# Editing a nanobody against pseudouridine synthase B

The target, ribosomal large subunit pseudouridine synthase B: MQALKYTSREVNRNFRIKVSGLGIHELKGFTGFVGLVGSELANNLLDRAFRSRADKVECKLRRGLKITFYYK

The starting nanobody, numbered sequentially along its chain: QVQLQESGGGLVQPGGSLRLSCAASGSTISGYVMGWYRQAPGKQREQVATILMNGDTNYADSVKGRFTISRDNAKNTVYLQMNSLKPEDTAVYYCNAFEYLSDDLAYESWGQGTQVTVSS

Predicted starting complex, target first:
Amino acid sequence: MQALKYTSREVNRNFRIKVSGLGIHELKGFTGFVGLVGSELANNLLDRAFRSRADKVECKLRRGLKITFYYK
Amino acid sequence: QVQLQESGGGLVQPGGSLRLSCAASGSTISGYVMGWYRQAPGKQREQVATILMNGDTNYADSVKGRFTISRDNAKNTVYLQMNSLKPEDTAVYYCNAFEYLSDDLAYESWGQGTQVTVSS
Repeated sequence: MQALKYTSREVNRNFRIKVSGLGIHELKGFTGFVGLVGSELANNLLDRAFRSRADKVECKLRRGLKITFYYK
Repeated sequence: QVQLQESGGGLVQPGGSLRLSCAASGSTISGYVMGWYRQAPGKQREQVATILMNGDTNYADSVKGRFTISRDNAKNTVYLQMNSLKPEDTAVYYCNAFEYLSDDLAYESWGQGTQVTVSS
């Protein structure tokens, strides 16, 4: 299990995180995002978001889930 | 891989309560998103409640305030406390565990289901 590379403060400073396809469930902030995907995948997705040159980064996952990072 | 076994289903009158249990073996539940789903005859399986790895919970609107998902990591067991039961809650209830391994791969396991019947 990989330790999380990012703090909630630095993620929230840079991004708004939207989850689509979760059905009627919703995440409760950054810790909910990590609780959904686990720290290893969370690091991978955040690495991509921080490296992107786009205003938003969309990541499609299995089970019909989509994570969108909106750069602030 | 995790194996899941539900128990606690049965016949209950409207307004009654049941507690479902989902005992896990083969792996610890702390590494999974755990959930309860249900399927009534002639309907699609629907999400009822989810508990995330960090303990955050979510519920379908139809069960909010009546059902509570919880877990006991020491017993490797997830629960669904169902209060104020209605005939519309009649269904087979399934326990689910999943984890994302990557954006292209997820592991998922289902229990066999337990019948809940709410009838006068």

All structures and outcomes here were computed, with each verdict coming from a model's score for the interface rather than from an experiment.

Round 1. Leucine in place of the nanobody's Val33 (CDR1) and aspartate in place of Ser102 (CDR3) were predicted to impair binding severely against the starting design, the first reference. Val33 had rested on target Leu36, while Ser102 only grazed target Leu41. The variant could not be placed reliably, so neither the extra bulk nor the new charge could be singled out.

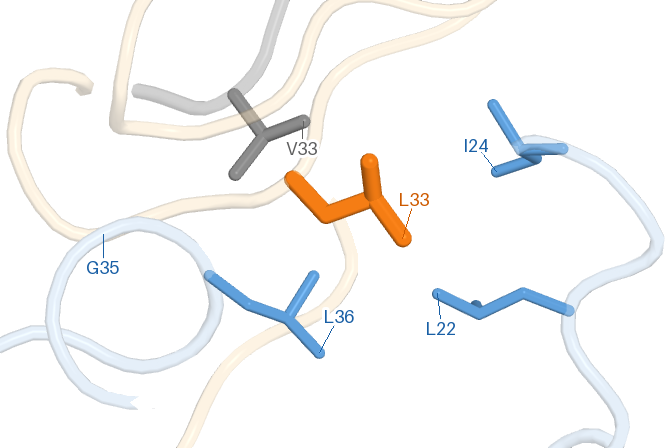
Leucine (orange) in place of Val33 (gray), with target Leu22, Ile24, Gly35 and Leu36 in blue. Throughout, dashed lines are the polar contacts of just the one model drawn; the text follows the consensus of the predictions, so the two can differ.

Round 2. Aspartate in place of Asn96 and glutamate in place of Phe98, both in CDR3, underperformed badly in silico. Phe98 had lain against target Arg63, which Asn96 hardly reached. Acids might seem natural partners for arginine, but no dependable complex emerged, perhaps because the ring's broad surface mattered more than added charge.

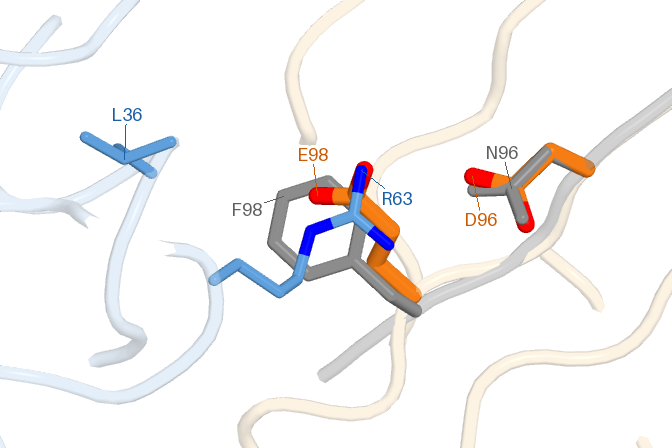
Aspartate at 96 and glutamate at 98, overlaid on the earlier pose beside target Leu36 and Arg63.

Round 3. Isoleucine in place of Leu52 (CDR2) and methionine in place of Tyr100 (CDR3) were far inferior by the score. Leu52 had covered the target's helical Gly32, Gly35 and Leu36. Tyr100 had nestled among target Val37, Leu41, Leu61, Arg62 and Leu65, hydrogen bonding to the Arg62 backbone. With both changed, the model found no convincing arrangement.

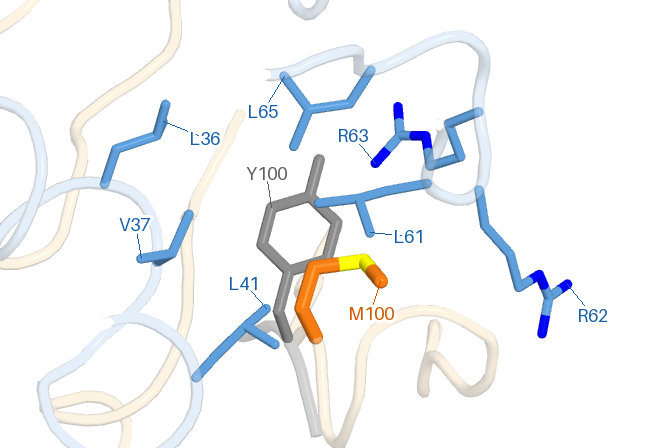
Methionine in place of Tyr100, among target Val37, Leu41, Leu61, Arg62 and Leu65.

Round 4. Serine in place of Asn58 (CDR2) and arginine in place of Glu99 (CDR3) were predicted to improve binding, giving a new reference. The smaller serine kept the contact with target His25 and the hydrogen bond to the Glu26 backbone, and also reached Ile24. Binder Asp104 gained a backbone hydrogen bond to target Arg62. Position 99 had no lasting target contact before or after, so any contribution was probably indirect.

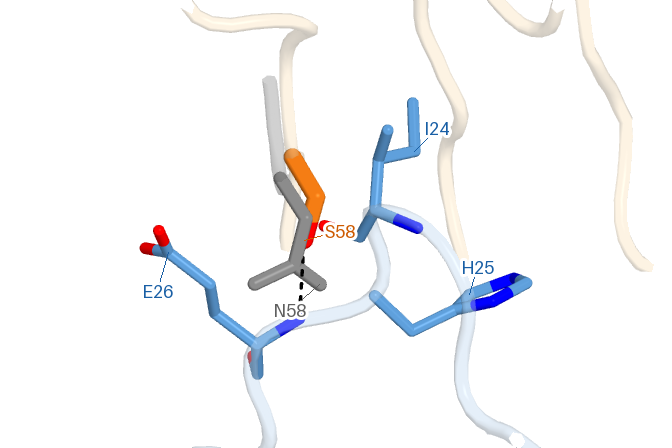
Serine in place of Asn58, beside target Ile24, His25 and Glu26.

Round 5. Asparagine in place of both Asp56 and Ser58 in CDR2 was predicted to be strongly deleterious. Position 56 stayed at the fringe of the interface. The restored Asn58 touched target Ile24 but lacked serine's contacts with His25 and the Glu26 backbone, suggesting a looser hold on that loop.

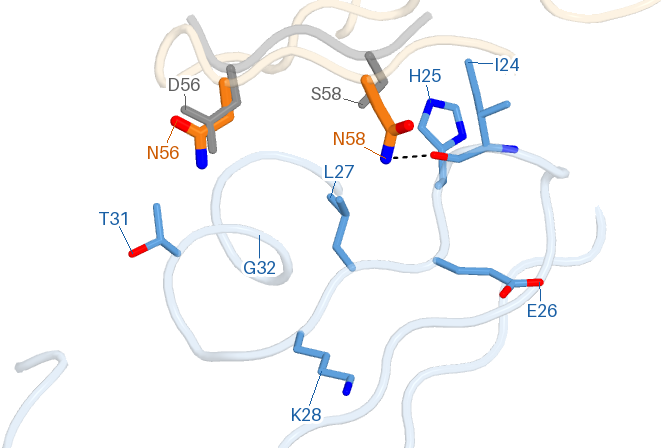
Asparagines at 56 and 58, with target Ile24 through Lys28, Thr31 and Gly32.

Round 6. With asparagine in place of Tyr100 and tyrosine in place of Glu108, both in CDR3, the design greatly underperformed in silico. The edits removed the ring that filled the target's hydrophobic patch and the charge that paired with target Arg63. No trustworthy pose remained.

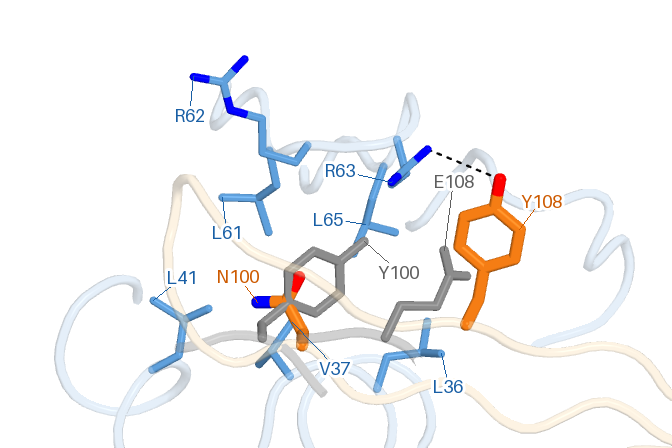
Asparagine at 100 and tyrosine at 108, near target Leu41, Leu61, Arg62 and Arg63.

Round 7. Asparagine in place of Phe98, aspartate in place of Ser102 and threonine in place of Glu108 were inferior by the score. Target Arg63 was less well held: Asn98 scarcely met it, Thr108 offered packing and a hydrogen bond instead of a salt bridge, and binder Tyr37 lost its bond to it. Binder Tyr100 also slipped off target Val37 and Leu41, while Asp102 remained peripheral.

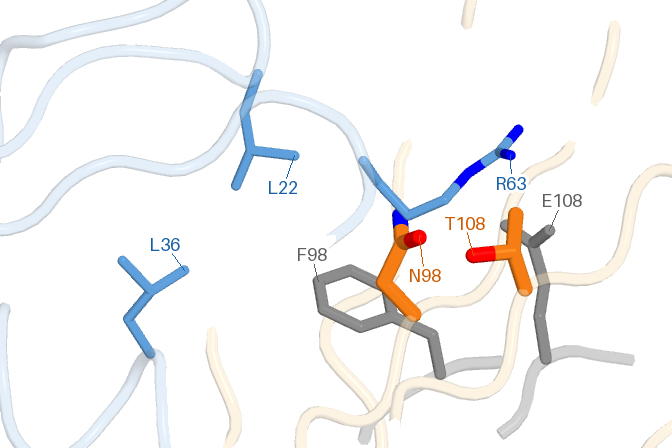
Asparagine at 98 and threonine at 108, with target Leu22, Leu36 and Arg63.

Round 8. Leucine in place of Met53 (CDR2) and valine in place of Arg99 were predicted to impair binding. Leu53 kept the main-chain hydrogen bond with target Gly35 but lost Gly38, and Val99 made no steady contact. Elsewhere, gains at target Arg63 and Leu36 came with losses at Ile24 and His25, leaving no clear explanation.

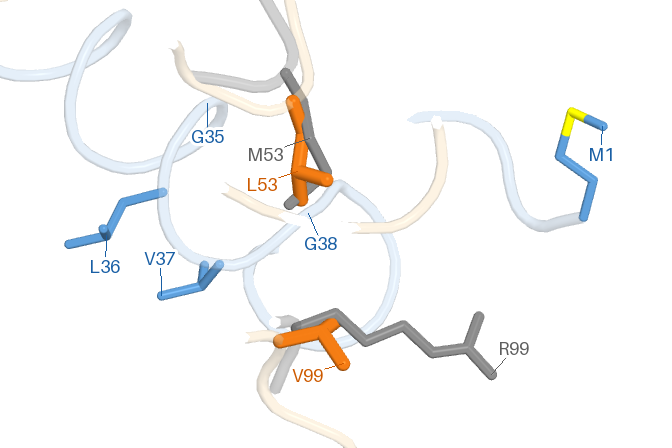
Leucine at 53 and valine at 99, with target Met1 and Gly35 through Gly38.

Round 9. Leucine in place of Met53, now with valine in place of Ala106 (CDR3), outperformed the reference in silico and replaced it. Val106 stayed against target Arg62, plausibly offering more nonpolar surface. Binder Asn96 gained a hydrogen bond to target Arg63, though binder Ser58 lost its bond to the target's Glu26 backbone. Since round 8 shared Leu53, the difference lay in adding Val106, keeping Arg99, or both.

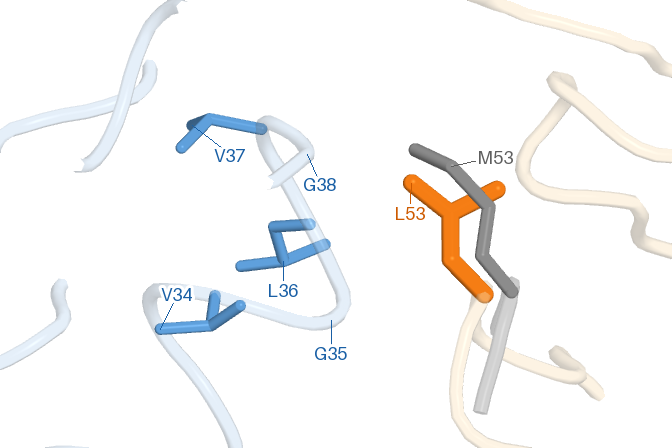
Leucine in place of Met53, beside target Val34 through Gly38.

Round 10. Glutamate in place of Asp56, tryptophan in place of Tyr100 and asparagine in place of Glu108 were much inferior by the score. Tryptophan kept the bond to the target's Arg62 backbone and reached Leu22 and Leu36, but stopped packing against Arg62. Asn108 gave up the salt bridge to target Arg63, and Glu56 stayed marginal. Wider hydrophobic contact apparently did not cover the losses.

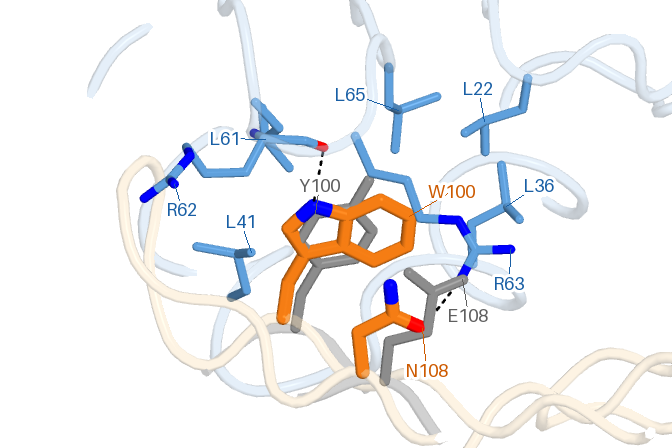
Tryptophan at 100 and asparagine at 108, with target Leu22, Leu36, Arg62 and Arg63.

Round 11. Histidine in place of Tyr59 (CDR2), with glutamate in place of Tyr100 and isoleucine in place of Leu105 (CDR3), was predicted to be highly deleterious. The pose became uncertain. Tyr59 and Leu105 had only brushed the target, so the likeliest cause was a charge at 100 facing hydrophobic side chains.

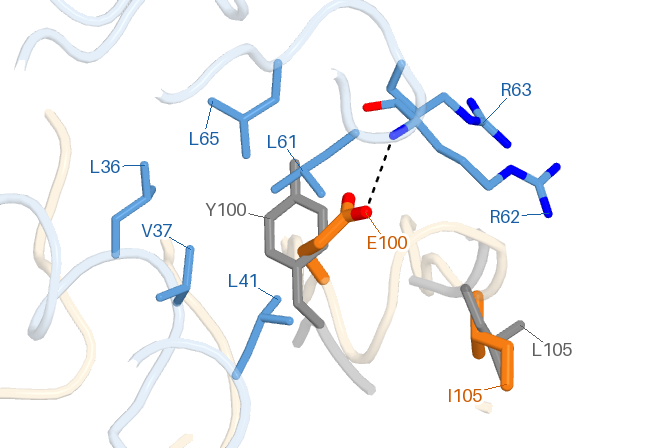
Glutamate at 100 and isoleucine at 105, near target Leu41, Leu61, Arg62 and Leu65.

Round 12. Tyrosine in place of Phe98 and asparagine in place of Tyr100 underperformed by a wide margin in silico. Tyr98 stayed on target Arg63 and added a hydrogen bond to His25. The short, polar Asn100, however, merely skimmed the patch that tyrosine had filled and lost its backbone bond, which probably outweighed that gain.

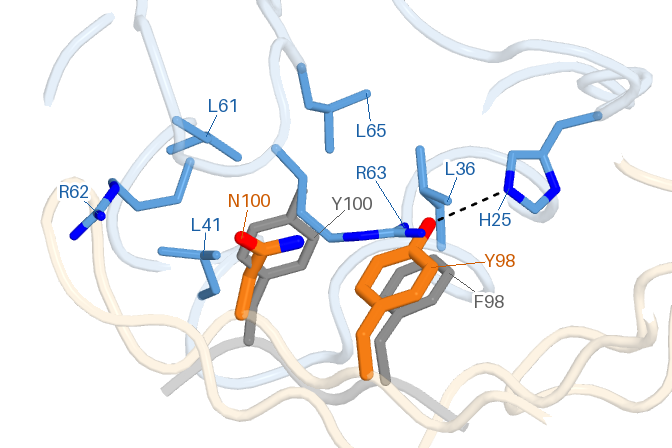
Tyrosine at 98 and asparagine at 100, with target His25, Leu61, Arg62 and Arg63.

Round 13. Leucine in place of both Phe98 and Tyr100 was predicted to impair binding sharply. Leu98 left target Arg63 for Leu22, and binder Tyr37 and Asn96 lost their bonds to that arginine. Leu100 touched target Leu36, Val37 and Leu65 but abandoned Leu41, Leu61 and Arg62. Hydrophobicity alone seemed insufficient to replace the two rings.

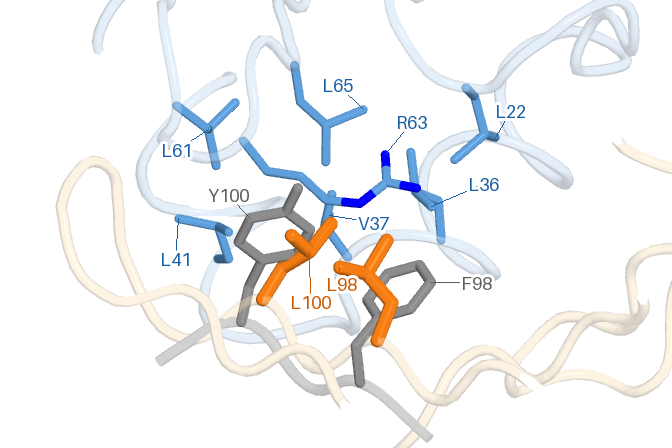
Leucines at 98 and 100, among target Leu22, Leu36, Val37, Arg63 and Leu65.

Round 14. Leucine in place of Asn54 (CDR2), asparagine in place of Asp56 and aspartate in place of Glu108 were predicted to be beneficial, and all entered the reference. Leu54 lay along the target helix at Thr31, Val34 and Gly35, while Asn56 took over Asn54's hydrogen bond to the Thr31 backbone. That handover may explain why Asn56 fared differently than in round 5. Asp108 preserved the salt bridge to target Arg63, although binder Tyr37 lost its bond there.

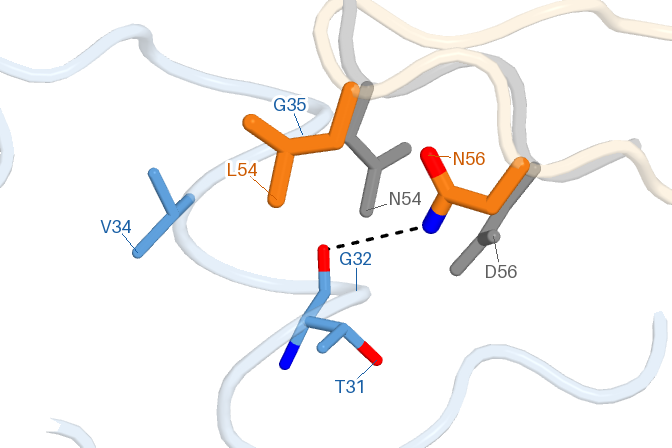
Leucine at 54 and asparagine at 56, beside target Thr31, Gly32, Val34 and Gly35.

Round 15. Isoleucine in place of Leu52, arginine in place of Tyr100 and phenylalanine in place of Leu105 proved far inferior by the score. No reliable complex was predicted. Leu105 had been peripheral, but Arg100 would bring positive charge into a hydrophobic patch bordered by target arginines, and the beta-branched Ile52 may have fitted the target helix poorly.

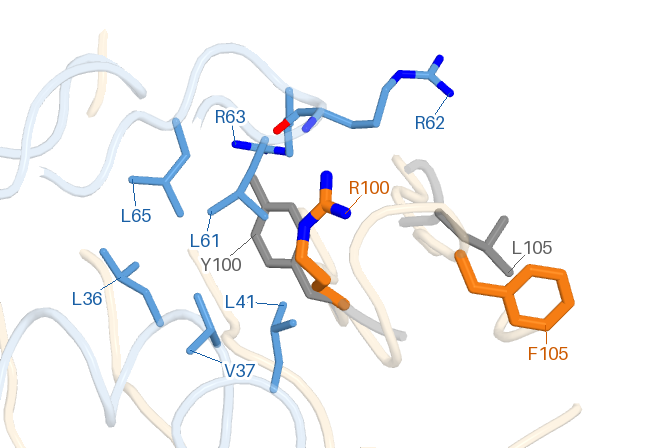
Arginine at 100 and phenylalanine at 105, overlaid on the earlier pose near target Leu61, Arg62 and Arg63.

Round 16. Glycine in place of Tyr100 and proline in place of Asp104 were predicted to be severely deleterious. Both original residues had hydrogen bonded to target Arg62, and the variant had no well-defined placement. Glycine removed the ring entirely, while proline may have distorted the CDR3 backbone.

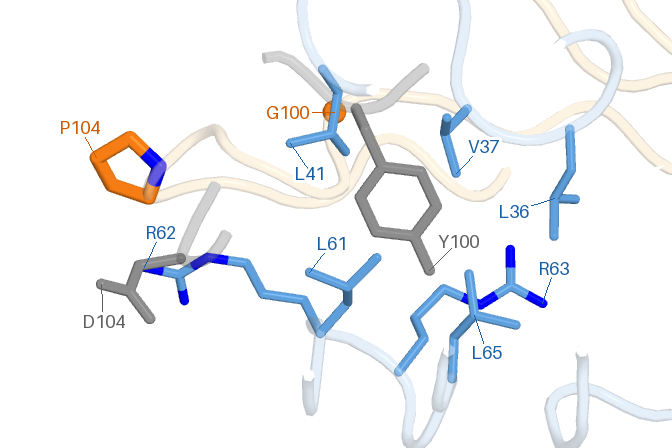
Glycine at 100 and proline at 104, with target Leu41, Leu61, Arg62 and Leu65.

Round 17. Threonine in place of Ser102 and aspartate in place of Val106 underperformed heavily in silico. Position 102 still only grazed target Leu41. Asp106 traded packing against target Arg62 for a salt bridge, while binder Phe98 and Asp108 lost packing against target Leu36 and Arg63, respectively. Another acid in an already acidic loop may have cost more than the bridge returned.

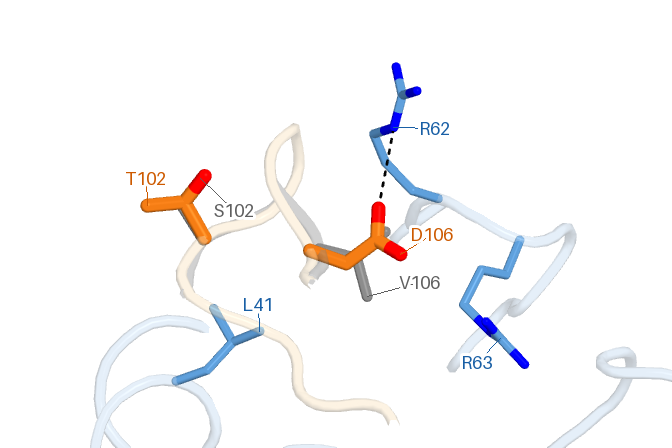
Threonine at 102 and aspartate at 106, with target Leu41, Arg62 and Arg63.

The best design came from round 14 and was far superior to the start by the score, with a confidently predicted interface. It carried Leu53, Leu54, Asn56, Ser58, Arg99, Val106 and Asp108.

Its sequence: QVQLQESGGGLVQPGGSLRLSCAASGSTISGYVMGWYRQAPGKQREQVATILLLGNTSYADSVKGRFTISRDNAKNTVYLQMNSLKPEDTAVYYCNAFRYLSDDLVYDSWGQGTQVTVSS

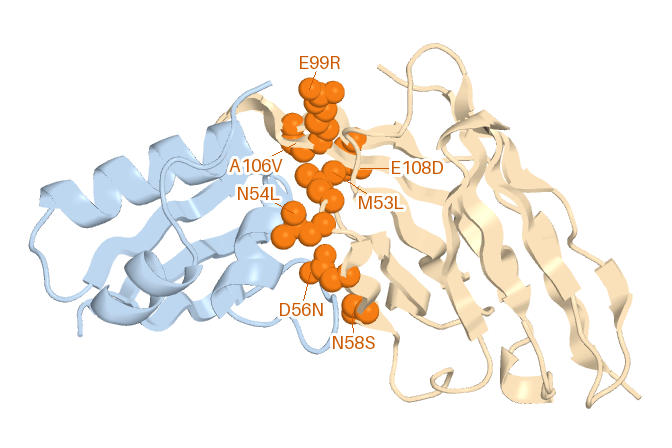
The final complex, with the target pale blue, the binder pale orange and side chains that differ from the start as orange spheres.

The predictions favored tyrosine at binder position 100, with its ring among target Val37, Leu41, Leu61 and Leu65 and a hydrogen bond to the Arg62 backbone. Every design that replaced it fared far worse, although each also carried other edits. Target Arg63 was best served by a combination of binder side chains: phenylalanine at 98 for packing, asparagine at 96 for a hydrogen bond and an acid at 108 for a salt bridge. A small nonpolar residue at 106 suited target Arg62, and binder Asp103 paired with target Arg48.

In CDR2, the predictions favored leucines at 52, 53 and 54 against the helix around target Gly35, with small polar residues at 56 and 58 bonding to the target backbone. These preferences were inferred from grouped edits. The changes to avoid were replacing Tyr100, losing the ring at 98 or the charge at 108, and swapping nonpolar packing for an acid merely because a target arginine lay nearby.